# Reading a nanobody interface on a DUF2185 protein

A phenylalanine sits on a strand at this site, in the company of isoleucines, a methionine and several acidic side chains. It belongs to our target, a DUF2185 domain-containing protein from Pseudomonadota.

Target sequence: MLWKFEDPQNVAVFVNRRAIQDGGWIARVVHDDDDGAWQFHAHGSEEVDEKDIMILSLRNIVKKDSTIMQLADLPYGWHAWRETKSSPWKRGKRV

Our binder is a nanobody (VHH), which starts as: DVQLQASGGGSVQAGGSLRLSCVASQNDIFKFLAGWYRQVPGSQRERVALIFRDDPYYAGSVEGRFTISRDNAKNSIYLQMNNLKPEDSAVYYCRARRGGGYWGQGTQVTVSS

Structure prediction before any mutation:
Amino acid sequence: MLWKFEDPQNVAVFVNRRAIQDGGWIARVVHDDDDGAWQFHAHGSEEVDEKDIMILSLRNIVKKDSTIMQLADLPYGWHAWRETKSSPWKRGKRV
Amino acid sequence: DVQLQASGGGSVQAGGSLRLSCVASQNDIFKFLAGWYRQVPGSQRERVALIFRDDPYYAGSVEGRFTISRDNAKNSIYLQMNNLKPEDSAVYYCRARRGGGYWGQGTQVTVSS
Repeated sequence: MLWKFEDPQNVAVFVNRRAIQDGGWIARVVHDDDDGAWQFHAHGSEEVDEKDIMILSLRNIVKKDSTIMQLADLPYGWHAWRETKSSPWKRGKRV
Repeated sequence: DVQLQASGGGSVQAGGSLRLSCVASQNDIFKFLAGWYRQVPGSQRERVALIFRDDPYYAGSVEGRFTISRDNAKNSIYLQMNNLKPEDSAVYYCRARRGGGYWGQGTQVTVSS
């Protein structure tokens, strides 16, 4: 596997379980400038129930959705989003 | 608002031990996600250890030497640091995420050869 992230493959990342369950997809990715964490969010909700948050390895996220590797250069404090599972990623600085 | 107070830093010789403590001003702050980070001047903060609910996670550079723990009755988390190395020298910050993100003020750890 050609790994493009600066982060190790086994780094802990935060994931909304609804983004990886059957029928879900990762709709938004955050590279948090507060602590450097990667966060993976589902379509349709800005509100996150703590019960839905999981920790997984970044490797497992990339296995679930290989398009995540396109975001390896996403800077601290930026986020990326897409309208559908097949849409190209858009990116911008968070406000 | 929520305040986190970190303590327990100091100077030790390589091979020594320190125990860091962080106390929160409100209940239940550490129950979801809490951890310790460290930073040397000019670098990004490095994640050292996390507790996510009840499960600990460690950076590879400290695994086997550092242990994170939590005492809910005292609203506190701890970092037991054993077999300290000069590269462990940094300001150590505690953090909690519960609704919002909260940082402690930091405590300096200095390890001499």

Every structure and binding outcome here is computed, not measured. Numbering runs sequentially along each chain, without an antibody scheme. Swaps are always in the binder, and each round is compared with the parent, the best design so far.

## Round 1

Q: In the binder's CDR1, Phe32 rests on target Glu50 and Ile53. In CDR2, Phe52 covers target Ile53, Met54 and Ile55, and Tyr57 meets Ile55. Suppose F32Y, F52W and Y57K were present. Would we predict a poorer binder?

A: Yes, a poorer one. The variant has no dependable placement. Extra bulk or charge may disturb the hydrophobic contacts, but we cannot single out a swap.

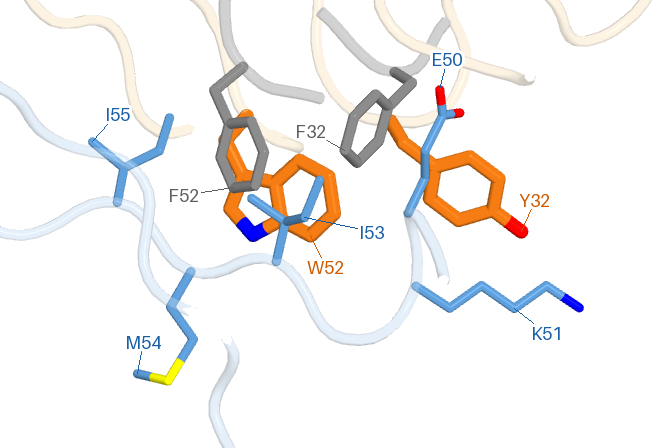
F52W and F32Y near target Glu50, Lys51 and Ile53 to Ile55, with old side chains gray, new ones orange and target residues blue. In every panel, a dashed line is a polar contact in that particular model; the text goes by what most predictions agree on, which may be fewer bonds.

## Round 2

Q: Binder Arg98, in CDR3, forms a salt bridge with target Glu50. Give me a call on R98P: keep, cut, or indifferent?

A: Cut; predicted binding worsens, and the docking is uncertain. Proline removes the charge and constrains the backbone, and either could matter.

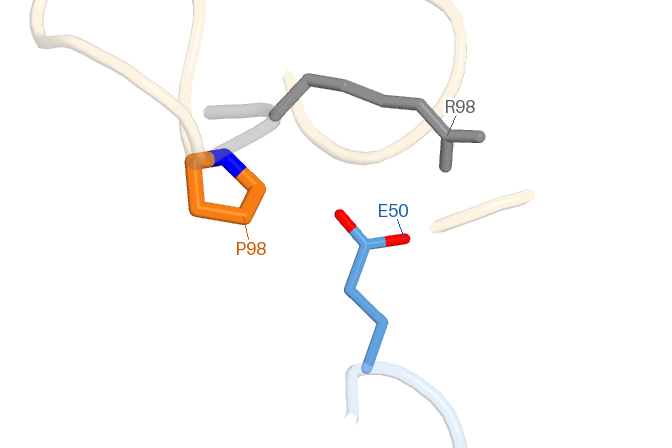
R98P beside target Glu50.

## Round 3

Q: Take the same arginine, paired with target Glu50. Rate R98G: helps, hurts, or neutral?

A: It hurts predicted binding, with no clear placement. Flexible glycine fails like rigid proline, suggesting that arginine contributes charge or loop shape.

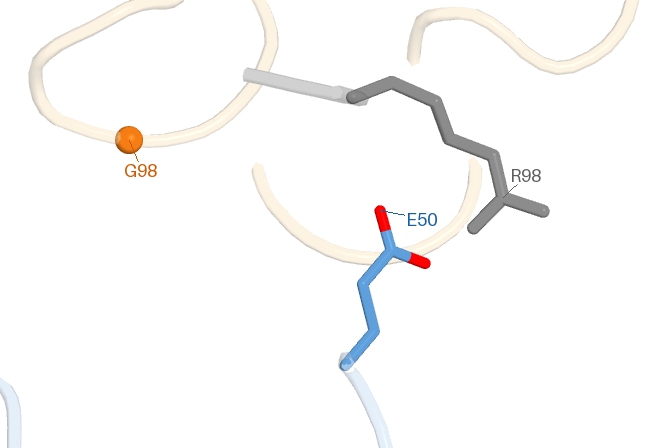
R98G, laid onto the parent's pose, with target Glu50.

## Round 4

Q: Binder Phe32 and Phe52 share target Ile53, while CDR3's Arg97 pairs with target Asp32. If F32R, F52E and R97Y were the only differences from the parent, would predicted binding remain the same?

A: No, it would decrease, and no reliable complex emerges. Charges on a hydrophobic patch are a plausible cause, though the swaps are confounded.

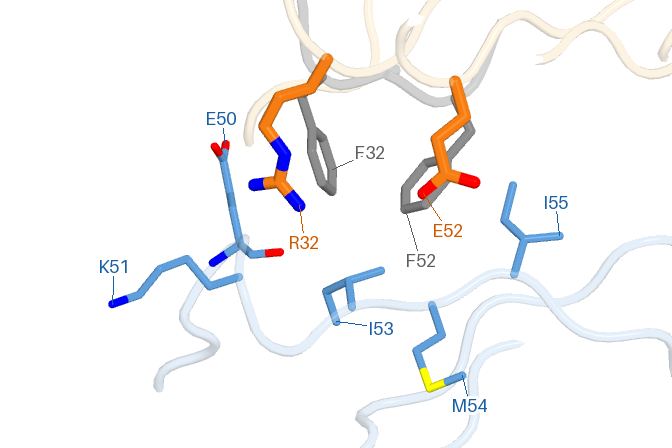
F32R and F52E, laid onto the parent's pose, with target Glu50, Lys51 and Ile53 to Ile55.

## Round 5

Q: Binder Phe52 lies across target Ile53, Met54 and Ile55. Suppose F52E alone were present. Would we expect a poorer binder?

A: Yes, a poorer one, with no settled position. Burying a carboxylate against these nonpolar side chains probably costs too much lost hydration.

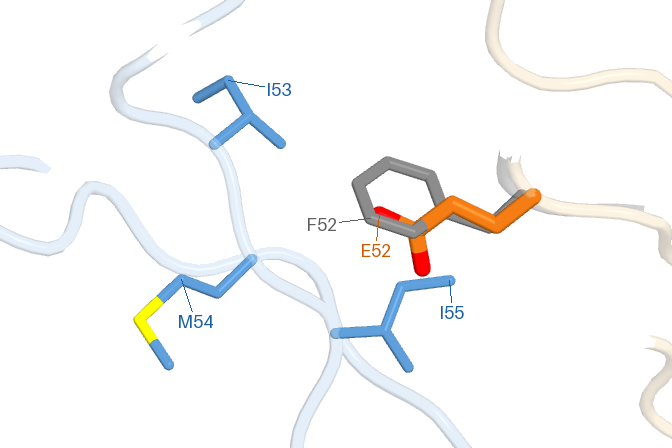
F52E, laid onto the parent's pose, with target Ile53, Met54 and Ile55.

## Round 6

Q: Binder Tyr57 leans on target Ile55. Your call on Y57R: keep, cut, or indifferent?

A: Indifferent; predicted binding is about flat, and the parent stays. Arginine only grazes Ile55, and binder Gln44 loses its hydrogen bond to target Tyr76. In this parent, the ring at 57 seems to add little.

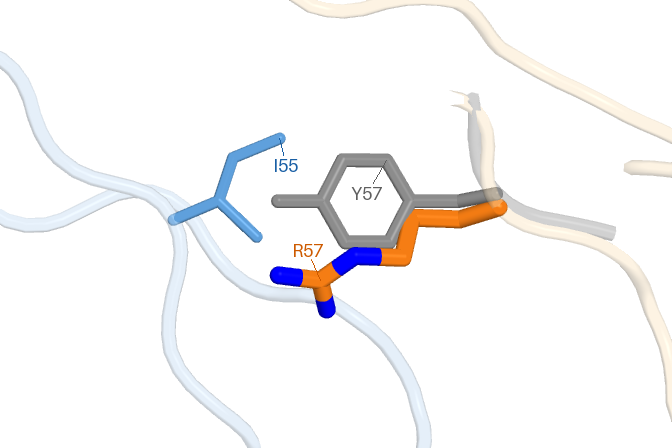
Y57R beside target Ile55.

## Round 7

Q: Binder Arg97 makes a salt bridge to target Asp32. Rate R97Y by itself: helps, hurts, or neutral?

A: It hurts in the prediction, leaving the placement unresolved. Near so many acids, a flexible positive side chain may suit better than a bulky neutral ring.

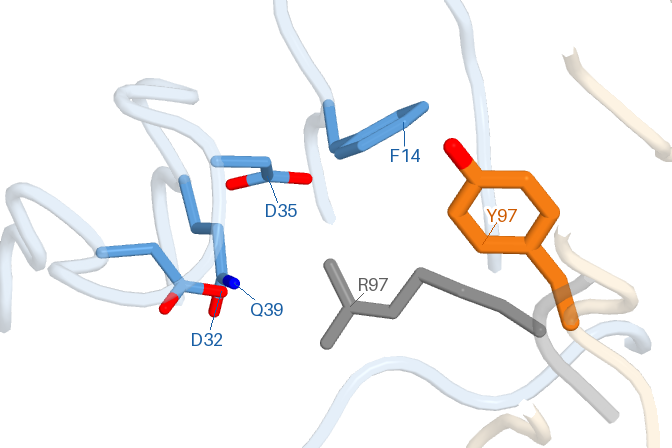
R97Y with target Phe14, Asp32, Asp35 and Gln39.

## Round 8

Q: Binder Leu33, in CDR1, contacts target Phe14; Phe52 covers target Ile53 to Ile55; and the backbone of CDR3's Gly99 hydrogen-bonds to target Glu50. With L33I, F52L and G99T, would predicted binding remain the same?

A: Yes, about the same, so the parent stays. Ile33 keeps Phe14, Leu52 holds Met54 and Ile55 but not Ile53, and Thr99 makes no lasting contact. At target Asp35, binder Tyr37 gains a hydrogen bond while Arg95 loses its packing. Gains and losses may cancel.

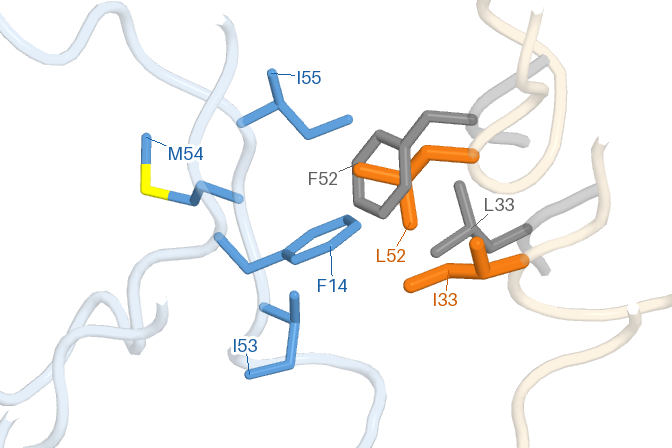
F52L and L33I with target Phe14, Ile53, Met54 and Ile55.

## Round 9

Q: Return to binder Phe52, over target Ile53 to Ile55. Suppose F52M were present. Would the modelled binder be poorer?

A: No, about as good as before, and the parent stays. Methionine keeps those partners and reaches target Phe14, while binder Tyr37 gains a hydrogen bond to target Asp35. A sizeable hydrophobic side chain seems sufficient, even without a ring.

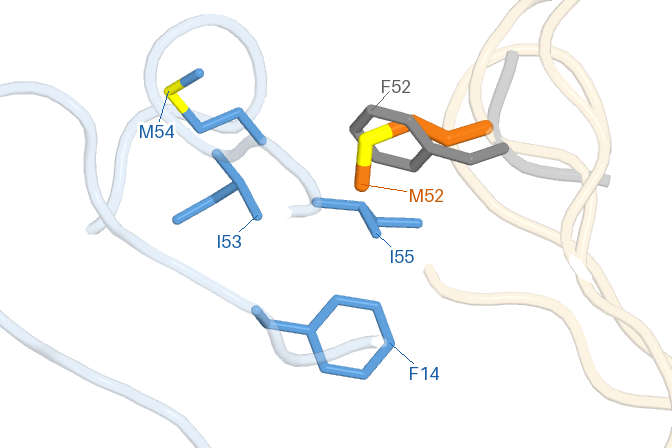
F52M with target Phe14, Ile53, Met54 and Ile55.

## Round 10

Q: Binder Gly101, in CDR3, has no persistent contact with the target. Give me a call on G101A: keep, cut, or indifferent?

A: Keep; predicted binding improves, and this becomes the parent. Alanine just brushes target Asp34, and binder Arg97 loses its salt bridge to target Asp32, so that bridge appears dispensable. The contacts hardly explain the gain; perhaps alanine steadies the loop.

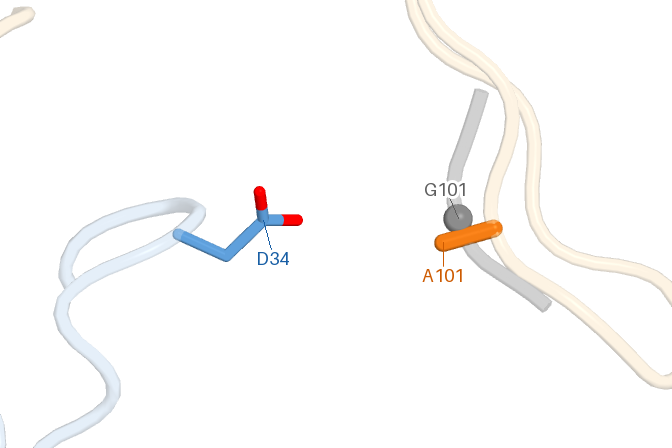
G101A beside target Asp34.

## Round 11

Q: Binder Phe32 rests against target Glu50 and Ile53. Rate F32L: helps, hurts, or neutral?

A: It hurts predicted binding. Leucine keeps Glu50 but loses Ile53, so in this setting the smaller side chain probably covers too little.

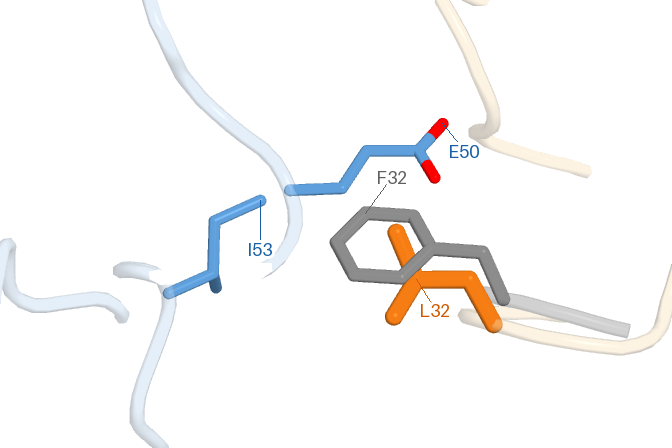
F32L with target Glu50 and Ile53.

## Round 12

Q: Binder Phe32 meets target Glu50 and Ile53, Leu33 meets target Phe14, and Tyr57 meets target Ile55. If F32L, L33N and Y57F were the only differences, would predicted binding remain the same?

A: No, it would increase, and all three enter the parent. Leu32 contacts only Glu50 and Asn33 skims Phe14, but Phe57 reaches target Ala12 as well as Ile55. Binder Leu50 and Phe52 now press on Phe14. Binder Arg98 loses its salt bridge to Glu50, and Trp103 its packing against target Asp35.

CDR2 appears to sit better on the hydrophobic strands. Since F32L alone hurts, its companions presumably compensate, though we cannot divide the credit.

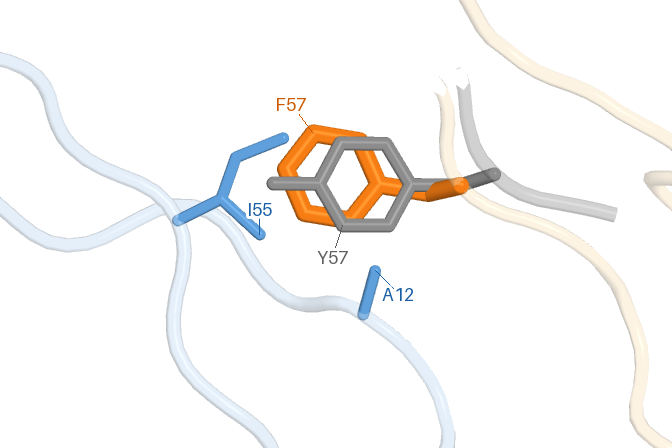
Y57F with target Ala12 and Ile55.

## Round 13

Q: Binder Arg97 now makes no regular target contact. Suppose R97K were present. Would we predict a poorer binder?

A: No, a better one, and it becomes the parent. Lysine keeps the positive charge but finds no steady partner either, so contacts do not explain the gain.

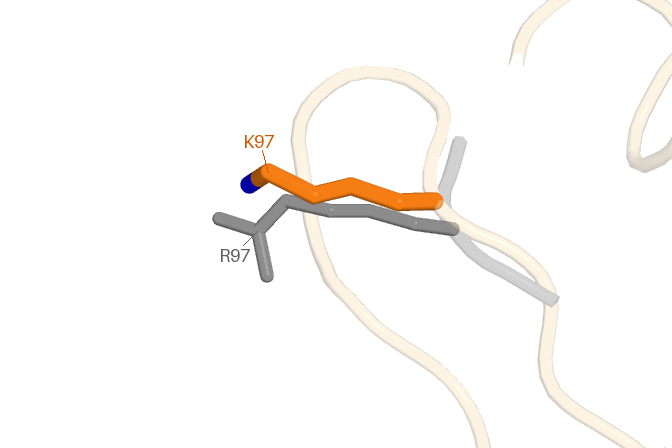
R97K, with no target residue close enough to be drawn.

## Round 14

Q: Binder Leu50, in CDR2, sits against target Phe14. Your call on L50Y: keep, cut, or indifferent?

A: Cut; predicted binding worsens sharply, and the model cannot place the binder reliably. Tyrosine is probably too large for the space beside Phe14.

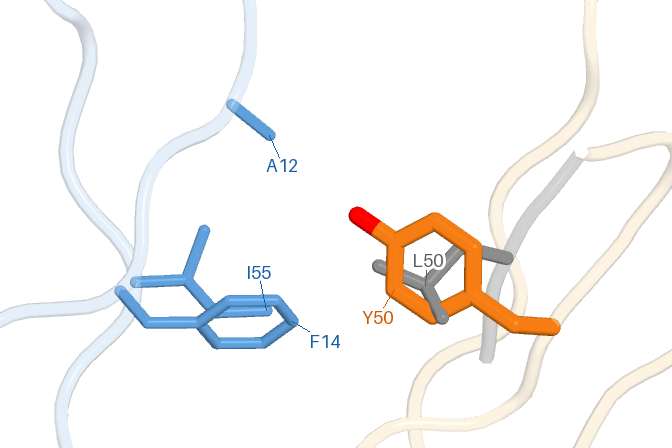
L50Y with target Ala12, Phe14 and Ile55.

## Round 15

Q: Binder Leu32 contacts target Glu50, which Arg98 only grazes. CDR2's Arg53 hydrogen-bonds to the backbone of target Glu50 and Ile53. Rate L32I, R53D and R98G together: helps, hurts, or neutral?

A: They hurt predicted binding badly, and the docking is unclear. Removing two positive charges and adding a negative one near Glu50 may be responsible, but no swap is isolated here.

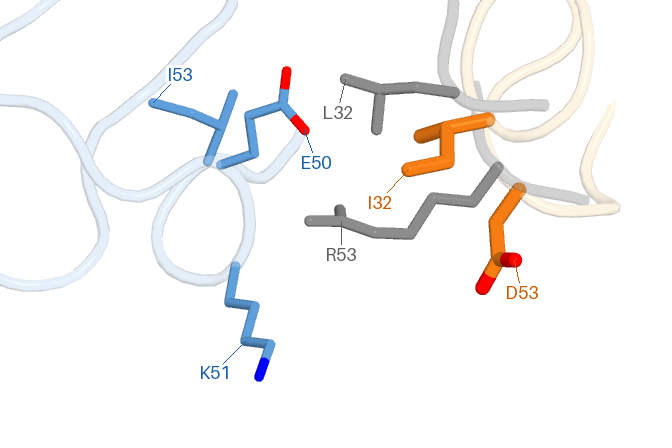
L32I and R53D, laid onto the parent's pose, with target Glu50, Lys51 and Ile53.

## Round 16

Q: Binder Phe57 lies against target Ala12 and Ile55. If F57R were the only difference, would predicted binding remain the same?

A: No, it would fall steeply, with no trustworthy placement. Arginine is tolerated here in round 6, but this parent seems to depend more on the ring's wider hydrophobic contact.

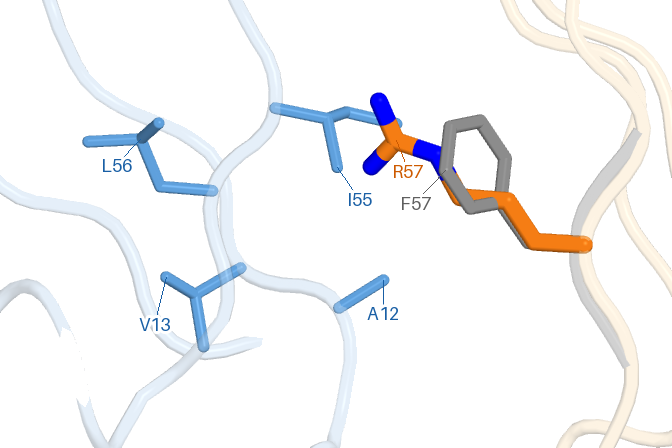
F57R, laid onto the parent's pose, with target Ala12, Val13, Ile55 and Leu56.

## Round 17

Q: Binder Phe52 now spans target Phe14, Ile53 and Ile55. Suppose F52T were present. Would we expect a poorer binder?

A: Yes, a far poorer one, without a stable placement. Threonine is likely too short and polar for a patch that methionine can cover.

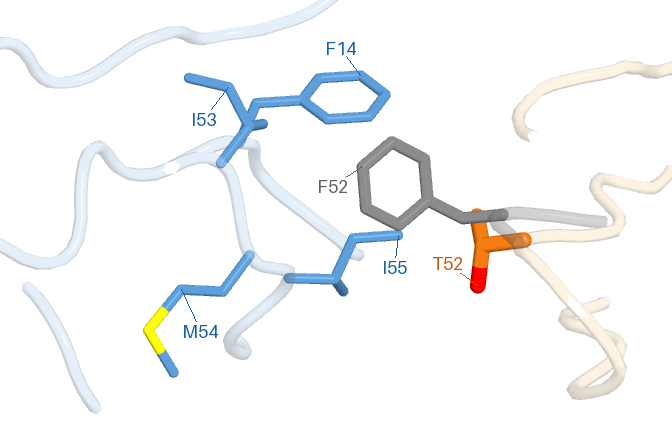
F52T, laid onto the parent's pose, with target Phe14, Ile53, Met54 and Ile55.

## Round 18

Q: Binder Arg53 hydrogen-bonds to the backbone of target Glu50 and Ile53. Give me a call on R53P: keep, cut, or indifferent?

A: Cut; predicted binding worsens greatly, and the complex is ill-defined. Proline cannot donate hydrogen bonds and may also distort CDR2.

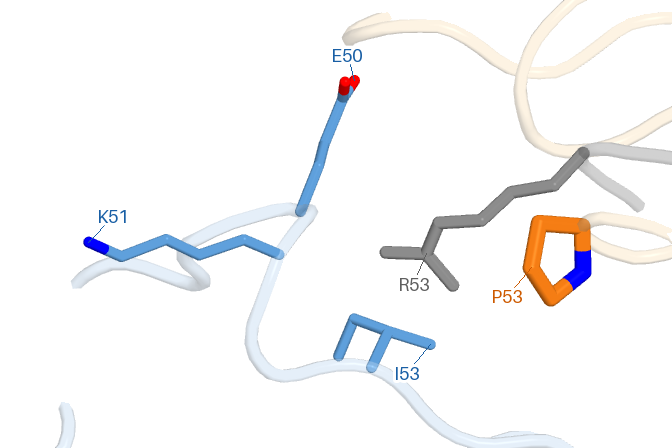
R53P with target Glu50, Lys51 and Ile53.

## What the target wants

The best design comes from round 13 and carries F32L, L33N, Y57F, R97K and G101A. It is predicted to bind far better than the start, with moderate confidence in its interface.

Final sequence: DVQLQASGGGSVQAGGSLRLSCVASQNDIFKLNAGWYRQVPGSQRERVALIFRDDPFYAGSVEGRFTISRDNAKNSIYLQMNNLKPEDSAVYYCRAKRGGAYWGQGTQVTVSS

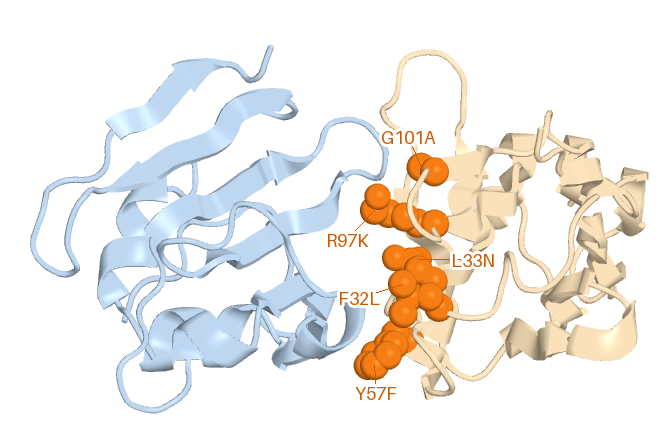
The final complex, with the target pale blue, the binder pale orange and side chains that differ from the start as orange spheres.

The predictions favor a fitted hydrophobic CDR2: Leu50 against target Phe14, a large nonpolar side chain at 52 across target Phe14, Ile53 and Ile55, and Phe57 over target Ala12 and Ile55.

Around it, they favor positive charge and hydrogen-bond donors. Binder Arg53 holds the backbone of target Glu50 and Ile53, while Leu32 and the Gly99 backbone also meet Glu50. Binder Arg95 pairs with target Asp34 and Asp35, flanked by framework Trp103 and Tyr37. Framework Arg47 and Gln44 reach the target's Ala12 backbone and Tyr76 respectively, though these framework residues and Arg95 are never swapped. Lys97 and Ala101 are favored despite little or no contact.

The predictions argue against tyrosine at binder position 50 or 97, glutamate or threonine at 52, proline at 53, and proline or glycine at 98. They also disfavor Leu32 without its companion swaps, and arginine at 57 once that position packs against both target Ala12 and Ile55.